Student: The target is Paramecium's translation elongation factor IF5A C-terminal domain-containing protein, or possibly one domain of it: MLYNLIPGKQSYLEKVQNVKQGDYLLFKDEPYKILKGQVKMSSHGICAYFKVEHAFSKQILEDKFHSNGYLEIPVIQFEEYNLVGINDDDFLSLLKSNGTIREDLKMPIYKELSNKIKMWFEDGKVIIVQIMKYLDKEEVFDARCDE

The starting design is a 76-residue minibinder: QKIKAEELIAILERVKKSMEEGGGVDERDIRMFKQIKKIAIKYAKEIDEELYKKLENIFEPVMEKIKKKEKKKKKK

Predicted complex (target, then binder):
Amino acid sequence: MLYNLIPGKQSYLEKVQNVKQGDYLLFKDEPYKILKGQVKMSSHGICAYFKVEHAFSKQILEDKFHSNGYLEIPVIQFEEYNLVGINDDDFLSLLKSNGTIREDLKMPIYKELSNKIKMWFEDGKVIIVQIMKYLDKEEVFDARCDE
Amino acid sequence: QKIKAEELIAILERVKKSMEEGGGVDERDIRMFKQIKKIAIKYAKEIDEELYKKLENIFEPVMEKIKKKEKKKKKK
């Protein structure tokens, strides 16, 4: 069931008791993965706390995050690309299955992931880069080596 | 997840055309072409040997151009 917060925004409101570990919430328009949550009902309303991880930087936060028992949830889509180049300003050359190459996305800011991508690319591995789409934005989310 | 054979051939032809129209072969284009070649060979094992022949015809002119450029670098 979807609530429209802002017309055209790719998000919806969800009750705190309906989210699970592994779901994403929006905080300051950025996606955070829910690592742990506690929800308690009291005479003063809903008491809910969450431990979350920023999707891209992996920064950990602990907070309520909800407004009156509701969390904002992003509509997320993933796409995969083959990595065919790493450019001077850390922009990536990404090959899509339809034959197009895009060069508008940068290496991830999370150093452990960016270092793995660099190592695999220098080793000549076939690399698949996963992009997260959220709120009309796109960002490198993950990568894997195919061999 | 996998690129179809027809799309792979089209990608290589597009890269070849871009390299020919750019008037030269720089190191970034060489590395990108080699990476695309590696992807193509991996997927050719899953499709058939006819695909490898088509890819070889695309590769040969570009690889000859690359070899000539690398030879010039060694002489300097």

Where do they meet?

Tutor: Mostly along the target's strands and neighboring loops. The binder's opening loop and first helix lie against target Leu95 and Gly99. Its second helix runs across target Asn82, Val84 and Phe121, with charged partners at Glu103 and Asp146. All structures and binding effects here are computed, not measured in a laboratory. Each mutant edits the binder and is compared with the incumbent, the best design so far.

Student: What does Gln1Ser + Arg31Lys do?

Tutor: Predicted stability is about the same, so the incumbent stays. Ser1, in the opening loop, gains a backbone hydrogen bond to target Glu80. In the second helix, Lys31 rests on target Phe121 as arginine did, both having long hydrocarbon stems suited to a ring.

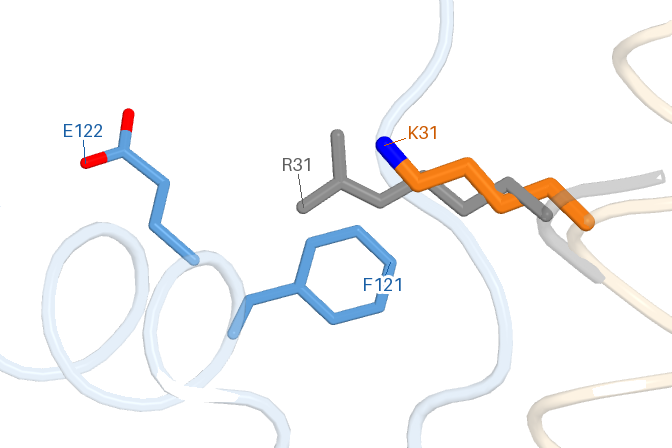
Arg31Lys beside target Phe121 and Glu122, with the old side chain gray, the new one orange and target residues blue. Only one of the repeated predictions is pictured each time, with dashes for its possible hydrogen bonds; the text follows the consensus of the predictions, so the two can differ.

Student: And Ile3Phe + Lys67Glu?

Tutor: This mutant is predicted to stabilize the complex and becomes the incumbent. Ile3 touched target Leu95; the broader phenylalanine also reaches Ser97. Binder Lys42 gains packing on target Val126 and Asp146, and binder Tyr43 a hydrogen bond to Asp146. Position 67, in the third helix, has no lasting target contact either way. The ring plausibly helps, but neither edit is tested alone.

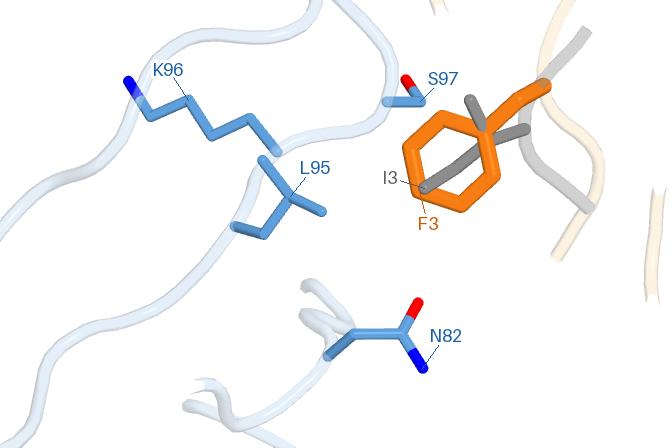
Ile3Phe near target Leu95, Lys96 and Ser97.

Student: How about Ile39Arg + Tyr43Phe?

Tutor: It is predicted to destabilize the complex greatly, leaving no reliable binding arrangement. In the incumbent's second helix, Ile39 lies against target Asn82. Arginine may be too long and charged there, while phenylalanine lacks the hydroxyl that Tyr43 offers target Asp146.

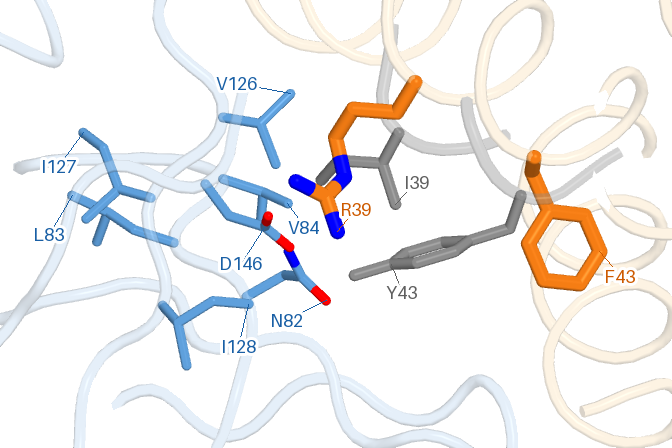
Ile39Arg + Tyr43Phe laid onto the incumbent's pose, near target Asn82, Val126 and Asp146.

Student: What happens with Phe3Leu + Arg28Gly?

Tutor: The pair is predicted to destabilize the complex, and the binder's placement becomes uncertain. Leucine offers less surface than the ring covering target Leu95 and Ser97. Glycine removes Arg28's salt bridge to target Glu103 and may loosen the second helix. Either could matter.

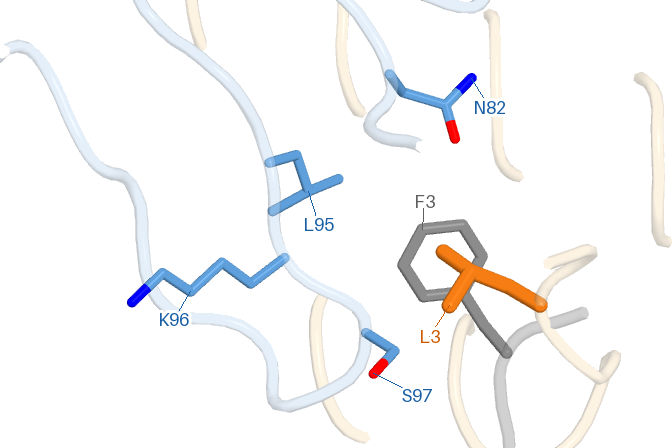
Phe3Leu near target Leu95 and Ser97.

Student: Lys42Arg + Tyr43Gln?

Tutor: Predicted stability hardly moves, and the incumbent stays. Arg42 still lies on target Val126, but trades the Asp146 salt bridge for a hydrogen bond to the Glu147 backbone. Gln43 loses tyrosine's bond to target Asp146, and binder Glu7 leaves target Asn98. Those contacts seem dispensable here, or are compensated.

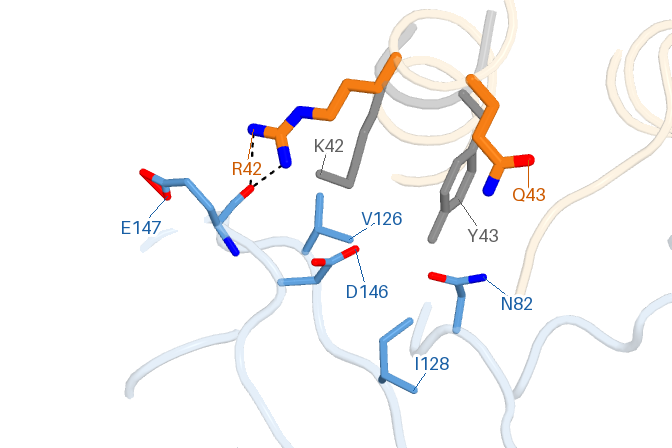
Lys42Arg + Tyr43Gln near target Val126, Asp146 and Glu147.

Student: What about Arg14Met + Arg31Tyr?

Tutor: These edits are predicted to destabilize the complex, with no dependable pose. Arg14, in the first helix, only grazes target Gly99, while Arg31 leans on target Phe121. Since lysine is tolerated at 31, a flexible positive side chain may suit it better than a ring, though Met14 could be responsible.

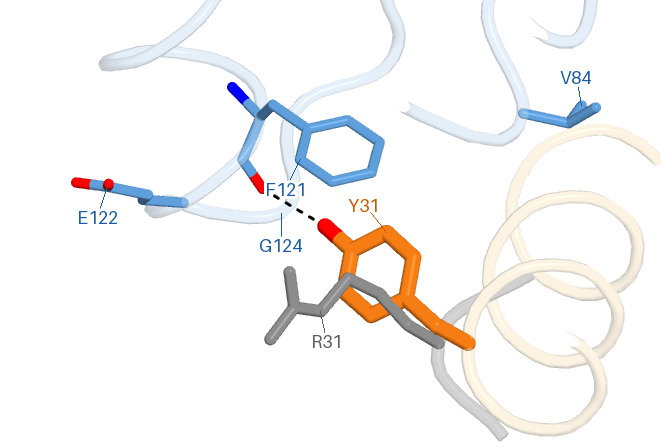
Arg31Tyr near target Phe121 and Glu122.

Student: And Gln35Leu + Lys42Trp?

Tutor: Destabilization is predicted, and the binder has no convincing placement. Gln35, in the second helix, sits against target Val84 and Phe121 and hydrogen-bonds to the Lys125 backbone. Leucine cannot make that bond, and tryptophan cannot replace Lys42's salt bridge to target Asp146. Both edits give up polar interactions, which may explain the result.

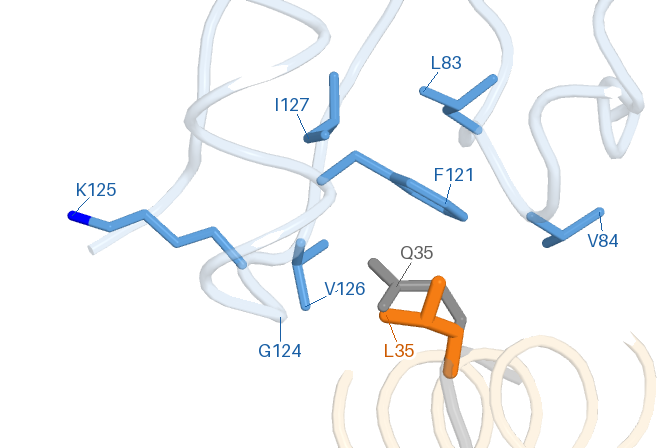
Gln35Leu near target Val84, Phe121 and Lys125.

Student: What does Lys38Arg do?

Tutor: It leaves predicted stability essentially unchanged and is not kept. Lys38, in the second helix, touches target Gly124 and hydrogen-bonds to its backbone. Arginine keeps the packing without the bond, suggesting that bond contributes little.

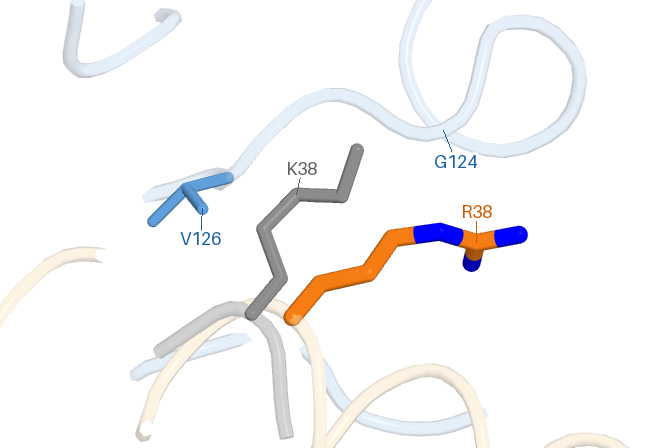
Lys38Arg near target Gly124 and Val126.

Student: Arg28Glu + Ile39His?

Tutor: The complex is predicted to be strongly destabilized, and no trustworthy pose emerges. Glu28 puts a negative charge where arginine paired with target Glu103, inviting repulsion. His39 puts a polar ring where isoleucine met target Asn82. Their effects cannot be separated.

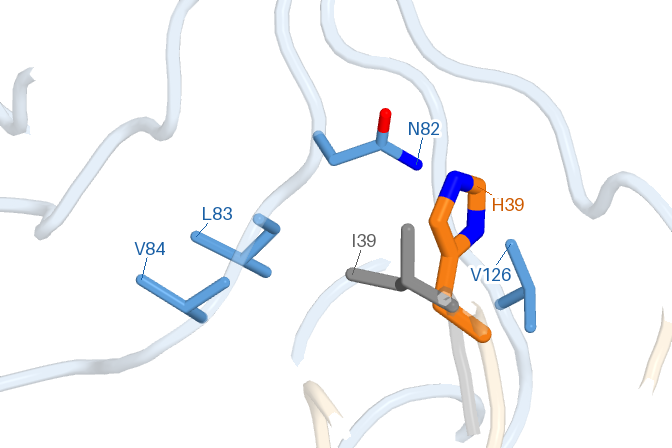
Ile39His laid onto the incumbent's pose, near target Asn82, Val84 and Val126.

Student: How does Met32Lys + Lys38Arg fare?

Tutor: It is predicted to be about neutral, so the incumbent stands. In the second helix, Lys32 keeps methionine's contact with target Val84 and adds a salt bridge to Glu103. Arg38 retains both packing and hydrogen bonding at target Gly124, while binder Glu7 loses target Asn98. A new salt bridge need not bring a net gain.

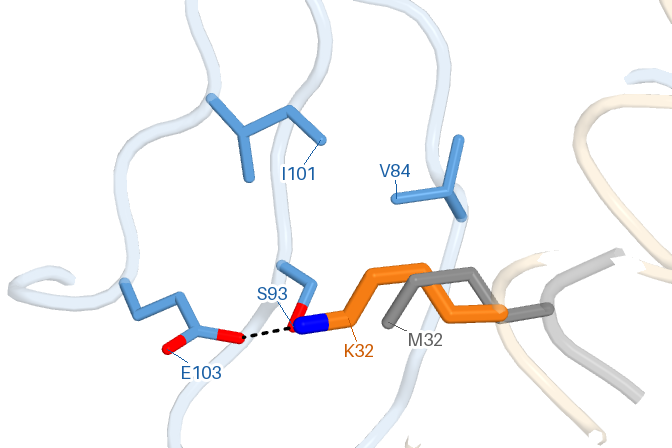
Met32Lys near target Val84 and Glu103.

Student: What about Ile39Tyr?

Tutor: This edit alone is predicted to destabilize the complex severely, and the pose becomes unreliable. The space beside target Asn82 probably cannot take a large side chain, which also fits the arginine and histidine mutants.

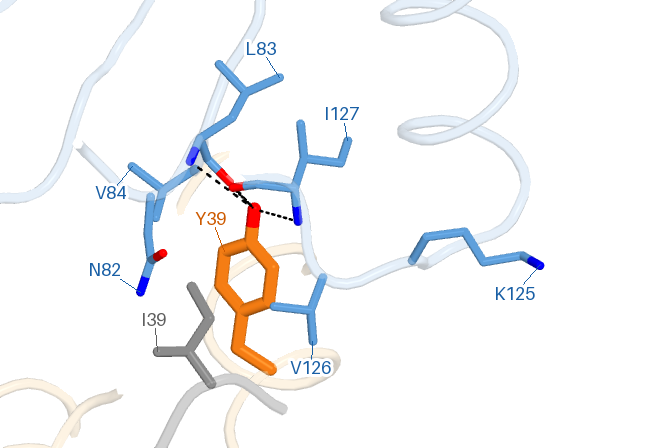
Ile39Tyr near target Asn82, Val84 and Val126.

Student: And Glu7Thr?

Tutor: It is predicted to stabilize the complex, giving a new incumbent. Both side chains touch target Asn98 from the first helix, so the contacts don't explain the gain. A compact, uncharged polar residue may simply sit better against that loop.

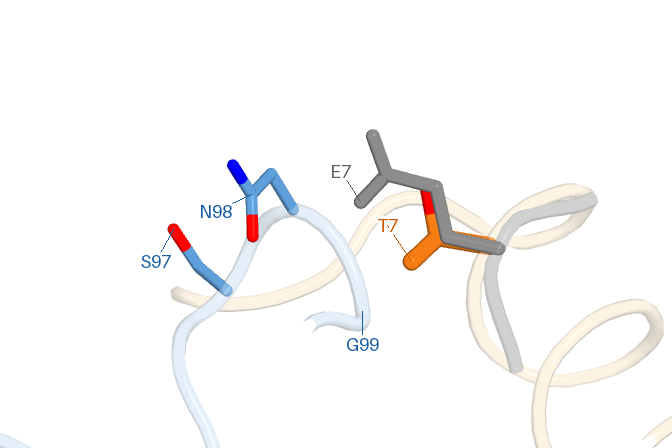
Glu7Thr beside target Ser97, Asn98 and Gly99.

Student: Lys2Thr + Met32Ile?

Tutor: This combination is predicted to destabilize the complex. Position 2, in the opening loop, just brushes target Ser97 either way. Ile32 still meets target Val84, but binder Ile36, a helical turn away, loses its contact there. Perhaps branched isoleucine disturbs packing that flexible methionine and lysine allow, though Thr2 may contribute.

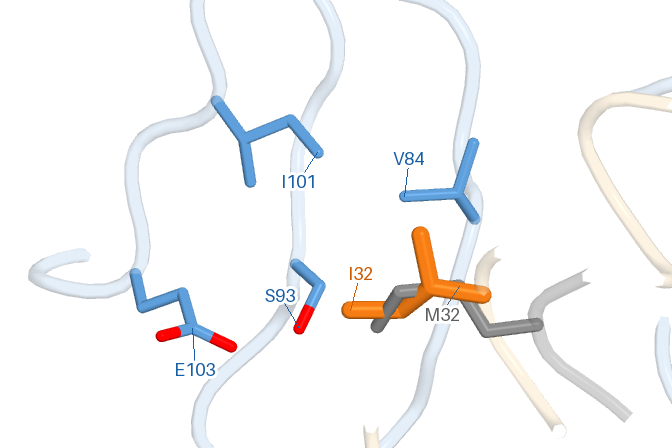
Met32Ile near target Val84, Ile101 and Glu103.

Student: What happens with Thr7Ala + Lys42Phe?

Tutor: The prediction is a less stable complex. Ala7 still touches target Asn98. Phe42 lies across target Val126, Asp146 and Glu147, but gives up lysine's salt bridge and backbone hydrogen bond to Asp146. Binder Phe3 also loses target Lys96, and binder Arg14 its bond to target Gly99. A ring seems a poor match for those acidic residues, but alanine may share the cost.

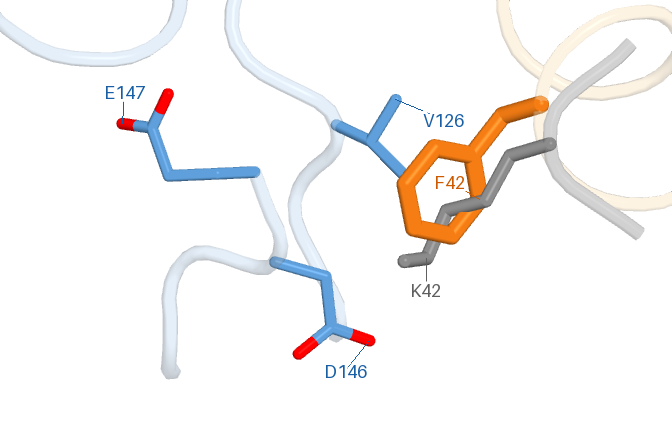
Lys42Phe near target Val126, Asp146 and Glu147.

Student: How about Lys2Asn + Ile39Val?

Tutor: Together they are predicted to stabilize the complex, and both are carried forward. Asn2 skims target Ser97 as lysine did. Ile39 now touches target Asn82 and Val126, whereas the smaller valine keeps only Asn82. Relief of crowding would fit the larger substitutions at 39, but valine's own effect is not isolated.

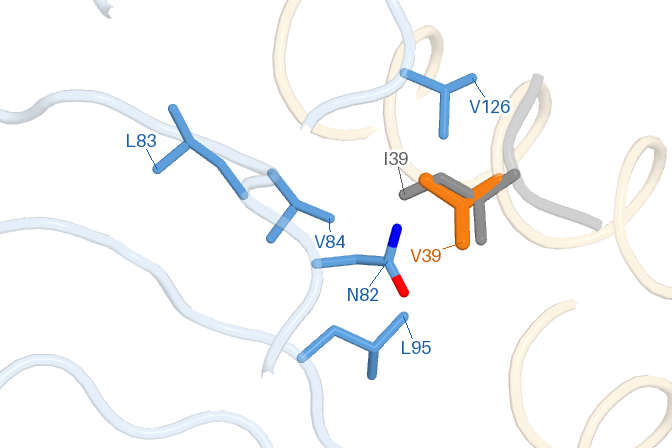
Ile39Val near target Asn82, Val84 and Val126.

Student: And Lys38Arg + Glu49Pro?

Tutor: The predictions have this pair stabilizing the complex, so it becomes the incumbent. Arg38 packs against target Gly124 in place of lysine's backbone hydrogen bond. Position 49, in the third helix, stays off the target. Arginine was neutral earlier, so proline may help by shaping the binder, though the background has also changed. The contacts don't settle it.

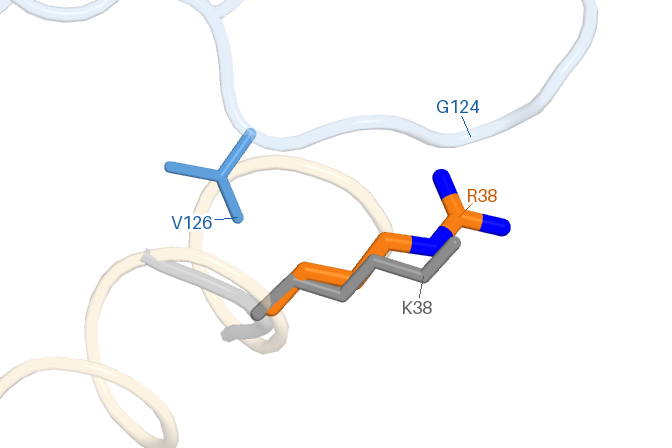
Lys38Arg beside target Gly124 and Val126.

Student: Asn2Ser + Tyr43Ser?

Tutor: A large destabilization is predicted. Position 2 still only grazes target Ser97. Tyr43 in this incumbent both packs against and hydrogen-bonds to target Asn82; serine does neither, and binder Lys42 loses its salt bridge to target Asp146. Glutamine was tolerated when Tyr43 bonded to Asp146 instead, so tyrosine may matter more now, or serine may be too short.

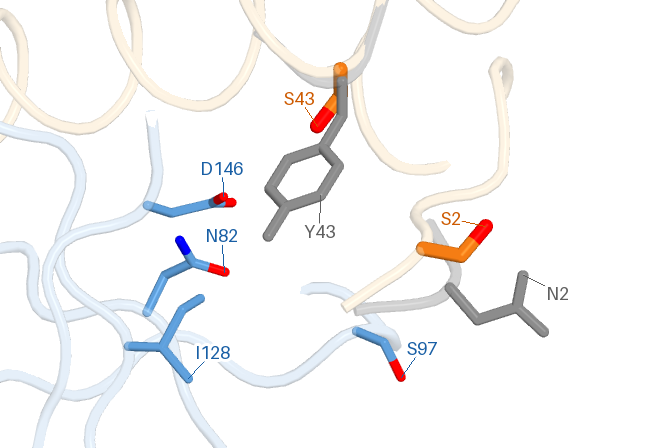
Asn2Ser + Tyr43Ser near target Ser97, Asn82 and Asp146.

Student: What does Gln1Met + Thr7Arg do?

Tutor: It is predicted to destabilize the complex sharply, leaving the placement unresolved. Gln1 now rests on target Tyr81 and hydrogen-bonds to Asn82, a bond methionine's side chain is ill suited to replace. Arginine brings length and charge where threonine met target Asn98. Either may be costly.

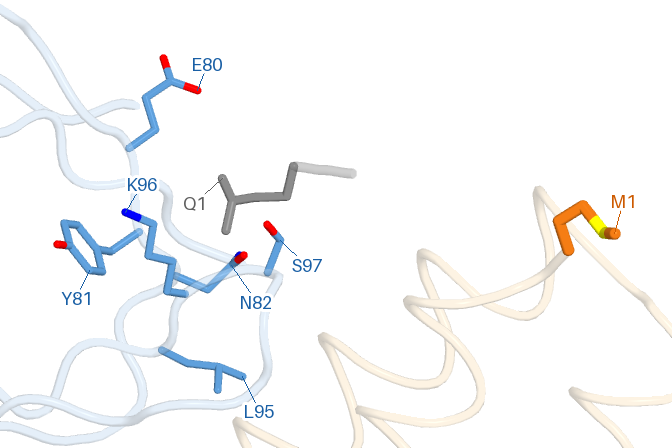
Gln1Met laid onto the incumbent's pose, near target Tyr81 and Asn82.

Student: Which design comes out best overall?

Tutor: The one carrying Lys2Asn + Ile3Phe + Glu7Thr + Lys38Arg + Ile39Val + Glu49Pro + Lys67Glu. It is predicted to form a far more stable complex than the start, with a confidently modelled interface.

Its sequence is: QNFKAETLIAILERVKKSMEEGGGVDERDIRMFKQIKRVAIKYAKEIDPELYKKLENIFEPVMEKIEKKEKKKKKK

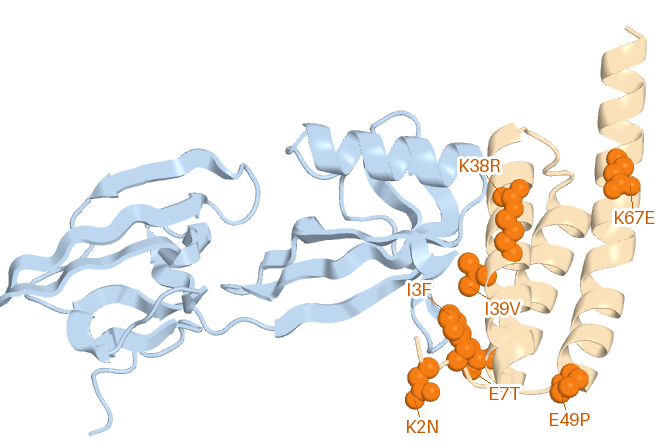
The final complex, with the target pale blue, the binder pale orange and side chains that differ from the start as orange spheres.

Student: So what does this target want from a binder?

Tutor: The predictions favor nonpolar cover for target Leu95, from binder Phe3 and Ile11, and a compact polar residue, Thr7, against target Asn98. Around target Val84 they favor a flexible side chain at binder position 32, alongside Ile36 and Gln35, which also bonds to the target's Lys125 backbone. At target Asn82 they favor a small aliphatic residue at binder position 39, with Gln1 and Tyr43 supplying hydrogen bonds. Positive side chains suit binder positions 28, 38 and 42, near target Asn87, Gly124 and Asp146 respectively.

The clearest thing to avoid is bulk at binder position 39. Rings at 31 or 42, glycine or glutamate at 28, leucine at 35, arginine at 7 and serine at 43 also look unfavorable, though each appears only alongside another edit.